# Tuning a nanobody against a DUF1844 protein

A phenylalanine, flanked along its helix by aspartates and asparagines, offers a hydrophobic foothold on an otherwise polar stretch of the target, a DUF1844 domain-containing protein from an unclassified Curtobacterium. The binder is a nanobody (VHH), numbered sequentially rather than by an antibody scheme. All structures and outcomes here are computational predictions, computed rather than measured in an experiment.

Target sequence: MTNITPAAAAARENARTNGGQFGEQQHAEASAGVVRPLPKPEDFHQDFADAVRDADRAANGDSNDDEHDALIDLNAAAEGYLEAHRRAGTLDLDSIVTGPNGQQQPSFHAALKRMVDRTEEVTGDDGSNDDEFDHLNNFKEVVRSHFDLPEDDED

Starting nanobody: EVQLQASGGGLVQAGGSLRLSCAASGSITLNGQTAWYRQSPGKERELVAKSLEFYPVYADSVKGRFTISNDAAKNTVDLQMNSLKPEDTAVYYCNAVYTRYGGGGHRLYDVWGQGTQVTVSS

Predicted structure:
């Protein structure tokens, strides 16, 4: 069973079951009459921090499964974060941000969406472990840089 | 063997522009994670710009004035520096991160170029 963060799972995979275990954390609480707020963008910061740490550890190891799992967790955090921005009306997939001196760069949301799209490509039937590793290491650095997350496992 | 060569430094007046270029030799294509750092005398090396895939990052002191870009035809990563200030005087170094495959796993490696001097006169 792929470990995804609870925040990442809430917006996209609430219809899925976890391999016959039940286990359906969000569903079971909703059935008991408890309504939980959908995640806000800021609720994903810890998910990103955890996923980047796991990606750093996978990059220093030699396990294709650990690399794959780290990529899936990072991607799930990114998808949940983008969906939370969509719900909040703050999603910006199109912008080139123009600074005071006219310098242009893609928005973080645009960069993150491209990373999510690339995850689908590299994890598809024709993807390779080498492609996943290269993508994981680019993806984690985009996220680390935006949120100013610490490097792990360099201790 | 992968080597990086930085070029394009020189002497320029305040307000001027320079374009630095970082070329890879060997079997690596410069894409993904390439960066420019700088070091002034008596100070620690600092990040200037990082060319992350789809999301370049800049130090606050250069944001809006410097632009990092890839030139796939030349296999270079360039740093366009505009509106230069005396504070930008430093030795500039390029860095790239690449993957080496083999041995039953993956390894990340980084490589540094020799520095190129940028001097901005008042």
């Amino acid at each position: 069973m792929t470990n995804i963060t609870p925040a990442a799972a809430a917006a996209r995979e609430n219809a899925r079951t976890n391999g016959g275990q039940f286990g359906e954390q969000q569903h079971a609480e909703a059935s008991a009459g408890v309504v939980r707020p959908l995640p806000k963008p800021e609720d994903f910061h810890q998910d990103f921090a955890d996923a980047v740490r796991d990606a750093d550890r996978a990059a220093n190891g030699d396990s294709n499964d650990d690399e794959h799992d780290a990529l899936i967790d990072l991607n799930a955090a990114a998808e949940g974060y983008l969906e939370a921005h969509r719900r909040a009306g703050t999603l910006d997939l199109d912008s080139i941000v123009t600074g005071p001196n006219g310098q242009q760069q893609p928005s973080f949301h645009a960069a993150l969406k491209r990373m999510v799209d690339r995850t689908e490509e590299v994890t598809g039937d024709d993807g390779s472990n080498d492609d996943e590793f290269d993508h994981l290491n680019n993806f984690k650095e985009v996220v680390r840089s935006h949120f100013d997350l610490p490097e792990d496992d360099e201790d | 063997e992968v080597q990086l060569q930085a070029s394009g430094g020189g002497l320029v007046q305040a307000g001027g522009s320079l374009r630095l270029s970082c070329a890879a030799s060997g079997s690596i294509t410069l894409n993904g994670q390439t960066a420019w750092y700088r070091q002034s005398p008596g100070k620690e090396r600092e990040l200037v710009a990082k060319s992350l895939e789809f999301y370049p990052v800049y130090a606050d002191s250069v944001k809006g004035r410097f632009t990092i870009s890839n030139d796939a035809a030349k296999n270079t990563v360039d740093l366009q520096m505009n509106s230069l200030k005396p504070e930008d005087t430093a030795v500039y170094y390029c860095n790239a991160v690449y993957t080496r495959y083999g041995g039953g796993g993956h390894r990340l490696y980084d490589v540094w170029g020799q520095g190129t001097q940028v001097t901005v006169s008042s």

At the outset, the nanobody's CDR3 loop covers that phenylalanine, target Phe133, and hydrogen-bonds to nearby acids. CDR2 lays Leu52, Phe54 and Tyr55 across a more hydrophobic patch that includes target Ala111, Met115 and Val142. Each variant is built on the best design so far and compared with it.

## 1. G32I

The CDR1 edit G32I is favored by the calculation. Glycine only grazes target Asn138, whereas isoleucine rests against target Asp134 and Asn137. Binder Tyr101 gains contact with target Phe133 and a hydrogen bond to the Asp130 backbone, although binder Gln33 loses contacts. The larger side chain probably fills empty space beside the helix. Ile32 is carried forward.

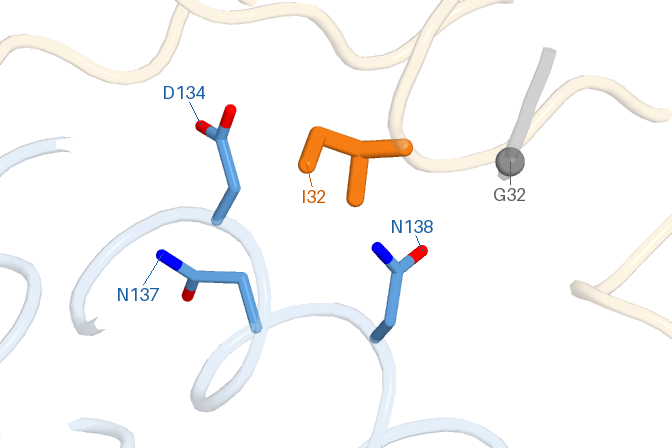
G32I beside target Asp134, Asn137 and Asn138, with the old side chain gray, the new one orange and target residues blue. Each close-up shows one of several predicted models, with close polar atoms joined by dashes; the description keeps to bonds found in a majority of the models.

## 2. G105R and H106N

With G105R and H106N together in CDR3, predicted binding is stronger. Asn106 gives up the histidine's hydrogen bonds to target Glu67 and Asp130, but Arg105 forms a salt bridge with target Asp62. Binder Arg107 also engages, reaching target Glu67, Phe133 and the Gly61 backbone. Arginines plausibly suit this acidic region, though neither edit can be credited alone. Both are kept.

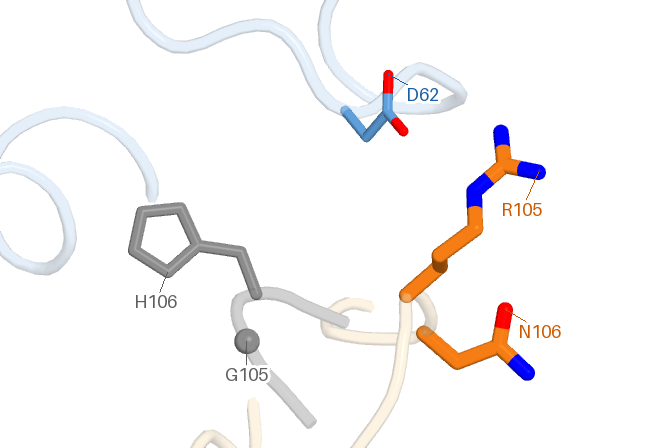
G105R and H106N near target Asp62, with the old binder laid onto the new pose.

## 3. L52F

L52F, in CDR2, is strongly disfavored by the calculation. Leucine fits against target Glu141 and Val142, while the phenylalanine variant cannot be placed reliably. The ring may be too bulky, but no dependable contacts exist to confirm this.

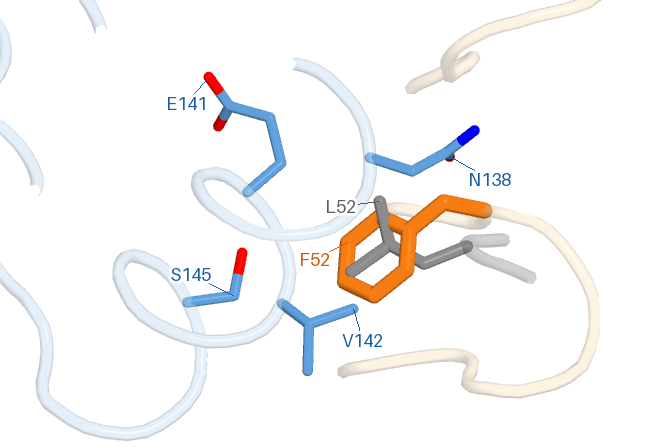
L52F near target Asn138, Glu141, Val142 and Ser145.

## 4. Q33E

Predicted binding is weaker after Q33E in CDR1. The neutral glutamine just brushes target Glu141, and glutamate brings a negative charge close to that acid. Since the two side chains are similar in shape, repulsion is the likely cause.

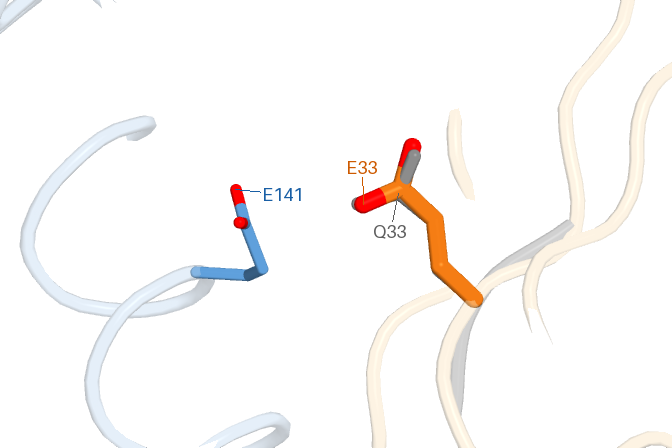
Q33E next to target Glu141.

## 5. F54V

The calculation disfavors F54V in CDR2. Phenylalanine leans on target Arg114, whereas valine touches Pro106 instead, and neighboring binder residues lose contact with target Met115, Val142 and Gln105. The large ring seems to help seat the whole loop.

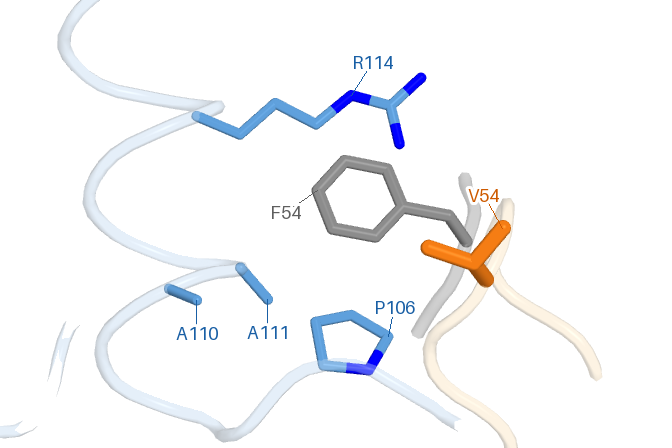
F54V among target Pro106, Ala110, Ala111 and Arg114.

## 6. I32V

I32V makes predicted binding much weaker. Valine, one carbon smaller, keeps target Asn137 but loses Asp134. Binder Tyr101 also parts from target Phe133 and the Asp130 backbone, which suggests that position 32 influences how CDR3 sits.

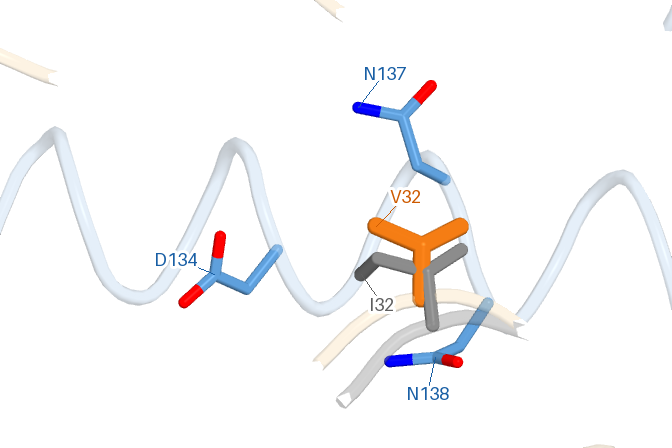
I32V beside target Asp134, Asn137 and Asn138.

## 7. P56S

P56S, in CDR2, strengthens predicted binding. Serine preserves the backbone hydrogen bond to target Gln105 while losing proline's packing there. Binder Glu53 gains target Asn138, but binder Ile32 and Tyr55 lose Asp134 and His146, respectively. These exchanges do not clearly explain the gain, though a less constrained backbone may help. Ser56 is carried forward.

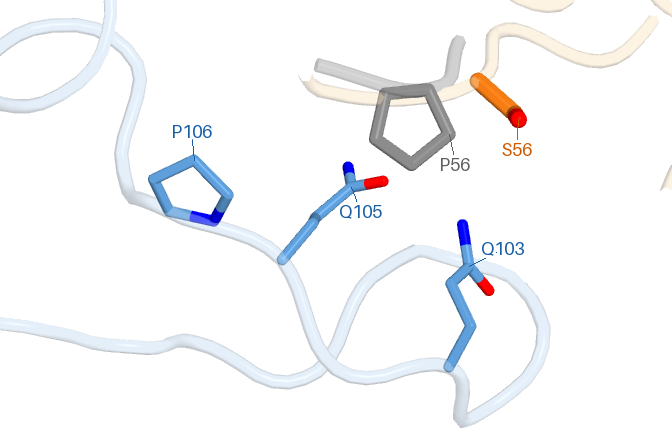
P56S near target Gln103, Gln105 and Pro106.

## 8. Y58H

Y58H, in CDR2, leaves predicted binding about the same. Histidine keeps tyrosine's contact with target Asn101 and adds a hydrogen bond to it. Extra hydrogen bonds to this target loop may merely replace bonds to water. The edit is not kept.

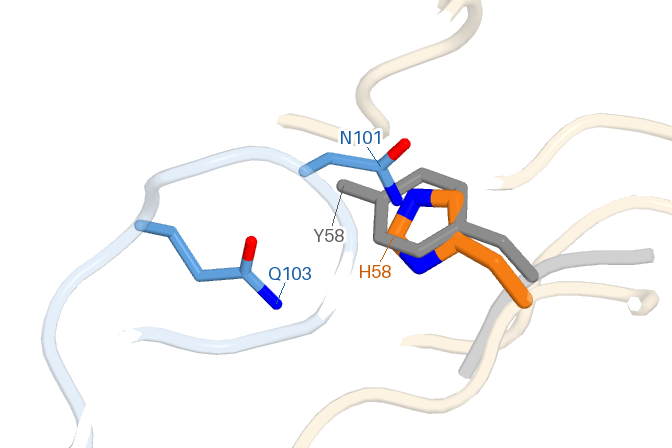
Y58H beside target Asn101 and Gln103.

## 9. Y55F

The calculation is essentially indifferent to Y55F in CDR2. Phenylalanine retains target Gln105 and Val142 and adds Ala111, while binder Ser56 loses its backbone hydrogen bond to Gln105. The hydroxyl appears dispensable here, but Tyr55 stays.

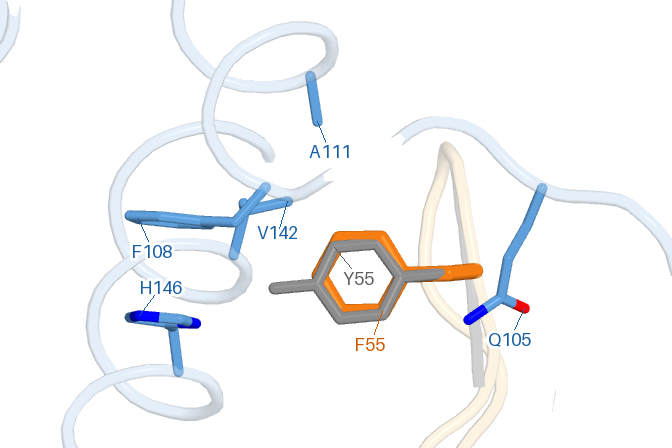
Y55F among target Gln105, Phe108, Ala111, Val142 and His146.

## 10. I32Y

I32Y is heavily disfavored by the calculation. Tyrosine contacts target Asn138 in place of Asn137, and binder Tyr101 again loses target Phe133 and the Asp130 backbone. New polar contacts from binder Gln33 and Lys50 do not compensate. Shape, rather than sheer size, seems to matter at position 32.

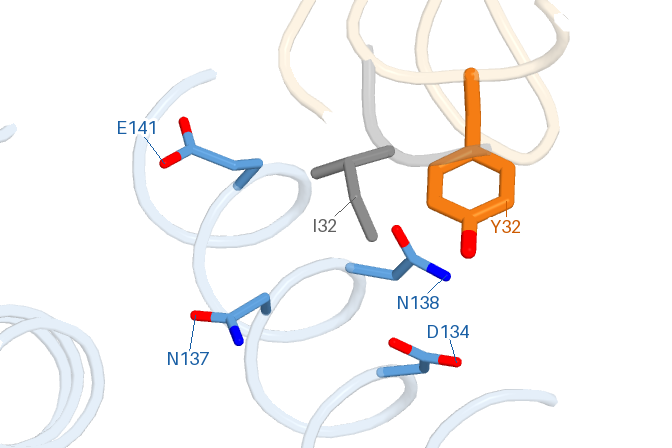
I32Y near target Asp134, Asn137, Asn138 and Glu141.

## 11. I32G

Returning to glycine with I32G leaves predicted binding far weaker. The contact with target Asn137 disappears, as does the hydrogen bond from binder Tyr101 to the target's Asp130 backbone. This agrees with the first variant: the isoleucine apparently still matters after the intervening edits.

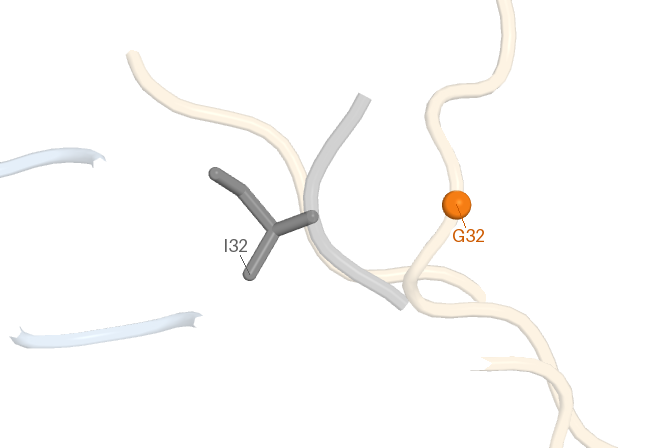
I32G, with the old binder laid onto the new pose and no target residue close enough to be drawn.

## 12. F54N and L108Y

Combining F54N in CDR2 with L108Y in CDR3 sharply weakens predicted binding. Beforehand, Phe54 covers target Pro106, Ala111, Arg114 and Met115, and Leu108 meets target Phe133 and Asn137. Afterward, the model finds no trustworthy arrangement. Two hydrophobic contacts are altered at once, so the blame cannot be divided.

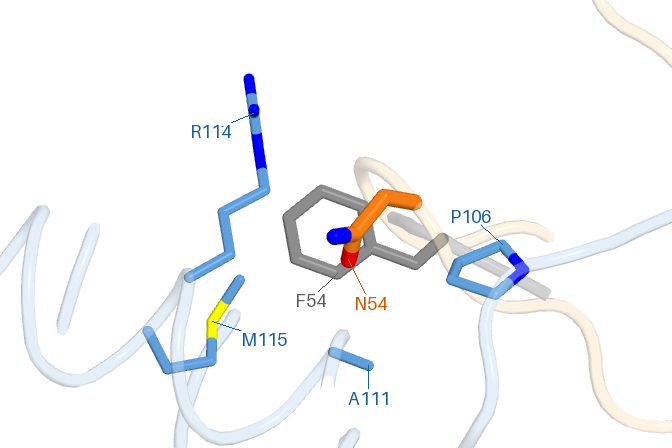
F54N near target Pro106, Ala111, Arg114 and Met115.

## 13. I32V and L108V

The pair I32V and L108V is strongly disfavored by the calculation. Val108 still reaches target Phe133 and Asn137, but Val32 has no steady contact, and binder Tyr101 again slips off Phe133. I32V alone carries a large penalty in variant 6, so this result says little about Val108.

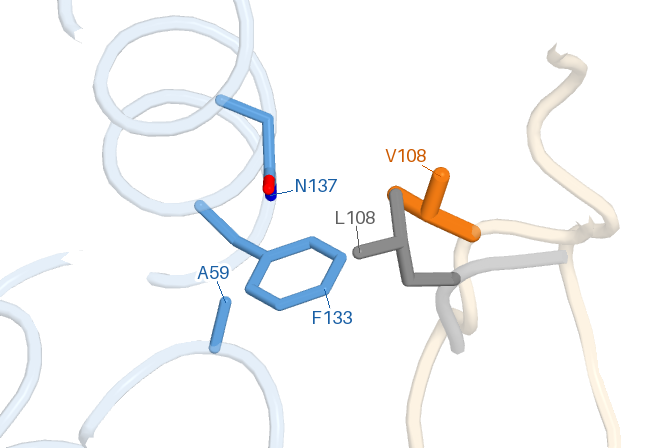
L108V beside target Ala59, Phe133 and Asn137.

## 14. E53K

The calculation favors E53K in CDR2. Lysine keeps glutamate's contacts with target Met115 and Asn138, despite bringing a positive charge near target Arg118. Binder Tyr55, Val57 and framework Asn82 gain target Ser107, Ser145 and Pro100, respectively. Local charge does not explain the result, but a reseated loop or the target's overall acidity might. Lys53 is carried forward.

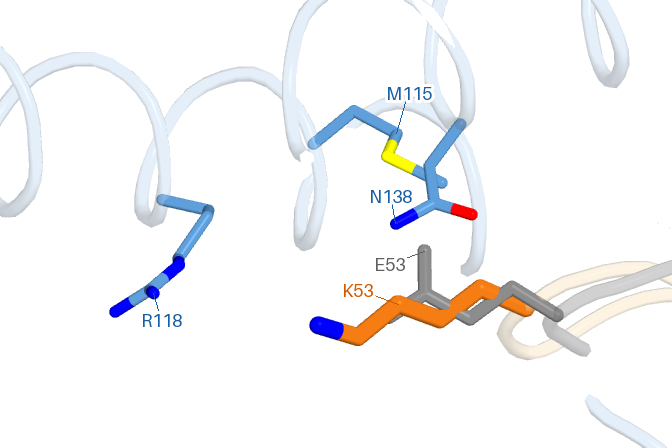
E53K among target Met115, Arg118 and Asn138.

## 15. I32V

With Lys53 now present, I32V gives weaker predicted binding, though less severely than before. Both side chains touch target Asn137, yet binder Tyr101 loses target Asp130 and Phe133. New contacts from binder Arg105 and Asn106 may soften the loss. The cost again seems to be transmitted through CDR3.

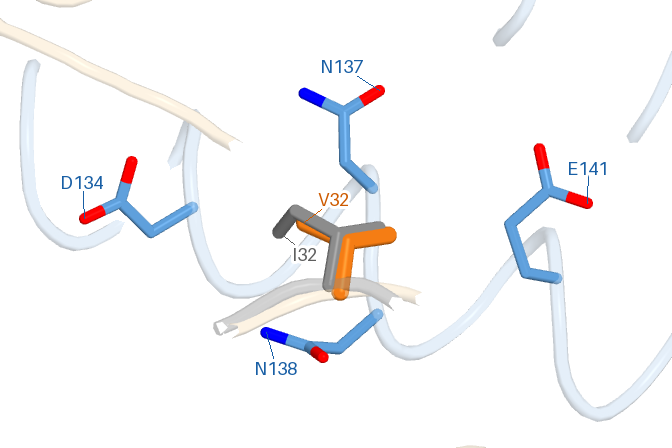
I32V near target Asp134, Asn137, Asn138 and Glu141.

## 16. L108H

Predicted binding is much weaker with L108H in CDR3. Histidine gains a hydrogen bond to target Asn137 but abandons leucine's contact with Phe133. Binder Ile32 loses Asn137, and binder Thr99 loses its hydrogen bond to target Asp134. A polar ring seems a poor substitute for an aliphatic side chain against Phe133.

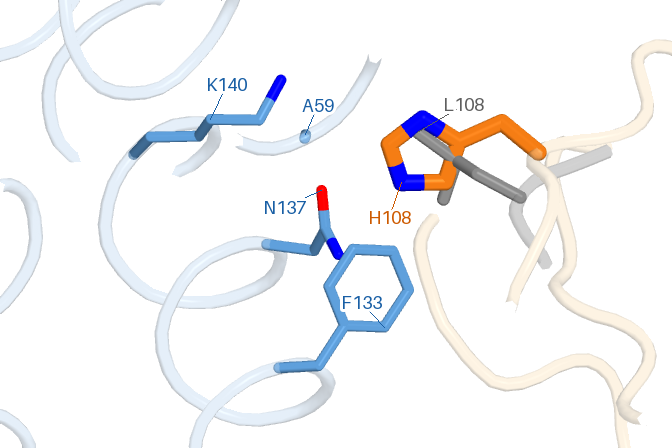
L108H among target Ala59, Phe133, Asn137 and Lys140.

## 17. Y58G and Y101W

Y58G in CDR2 and Y101W in CDR3 together make little difference to predicted binding. Position 58 touches the target only lightly either way. Tryptophan merely skims target Asp130, giving up tyrosine's hydrogen bonds and its contact with Phe133. New framework contacts with target Asn101 may compensate, but the result also suggests that losing binder Tyr101's contacts may not fully explain the earlier penalties. Neither edit is kept.

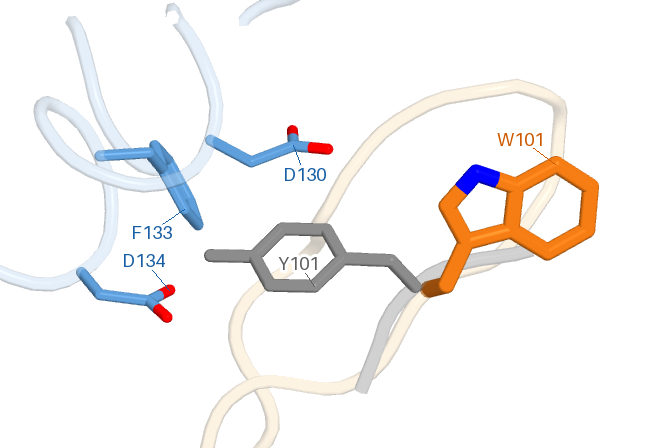
Y101W beside target Asp130, Phe133 and Asp134.

## 18. K53N and F54Q

K53N with F54Q, both in CDR2, is disfavored by the calculation. Asn53 makes only glancing contact with target Met115 and Asn138. Gln54 hydrogen-bonds to target Arg114 but loses the ring's packing against Ala111, Arg114 and Met115. Reduced nonpolar contact is a plausible cause, although the two edits are not separated.

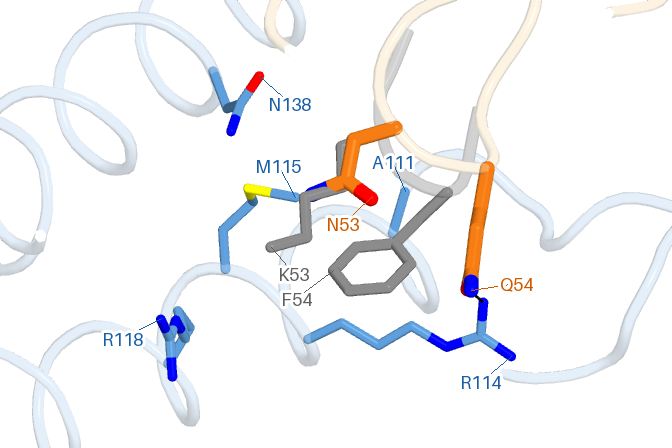
K53N and F54Q near target Ala111, Arg114, Met115, Arg118 and Asn138.

## The resulting design

The best design overall is variant 14, which carries G32I, E53K, P56S, G105R and H106N. Its predicted binding is far stronger than that of the starting nanobody, and its interface is modelled with confidence.

Final nanobody: EVQLQASGGGLVQAGGSLRLSCAASGSITLNIQTAWYRQSPGKERELVAKSLKFYSVYADSVKGRFTISNDAAKNTVDLQMNSLKPEDTAVYYCNAVYTRYGGGRNRLYDVWGQGTQVTVSS

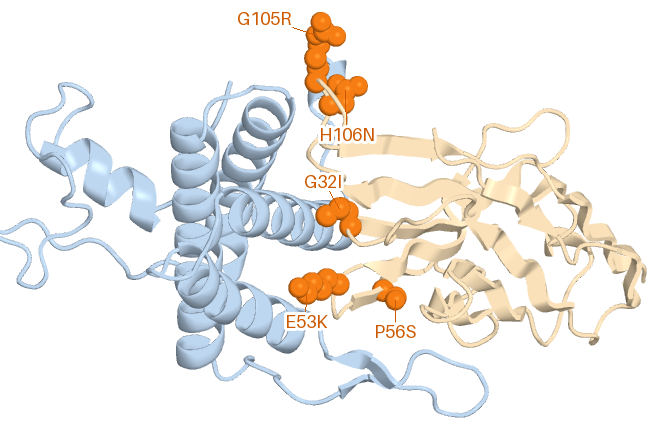
The final complex, with the target pale blue, the binder pale orange and the side chains that differ from the start as orange spheres.

## What this target wants from a binder

Along the target helix bearing Phe133 and Asn137, the predictions favor aliphatic side chains of the right shape: isoleucine at binder position 32 and leucine at 108. Binder Thr99 and Tyr101 add hydrogen bonds to target Asp134, although Tyr101 appears replaceable when position 58 also changes.

Across target Ala111, Met115 and Val142, the predictions favor leucine at binder position 52 and phenylalanine at 54, with either tyrosine or phenylalanine at 55. They also prefer lysine at 53 and serine at 56 to the original residues. Near target Asp62 and Glu67, they favor an arginine-bearing CDR3, with Arg105 and Asn106 supported only as a pair and Arg107 supplying the salt bridge in the final model.

The calculations argue against glycine, valine or tyrosine at binder position 32, an acid at 33 facing target Glu141, phenylalanine at 52, valine at 54 and histidine at 108. In these variants, trading hydrophobic packing for a new hydrogen bond does not improve predicted binding.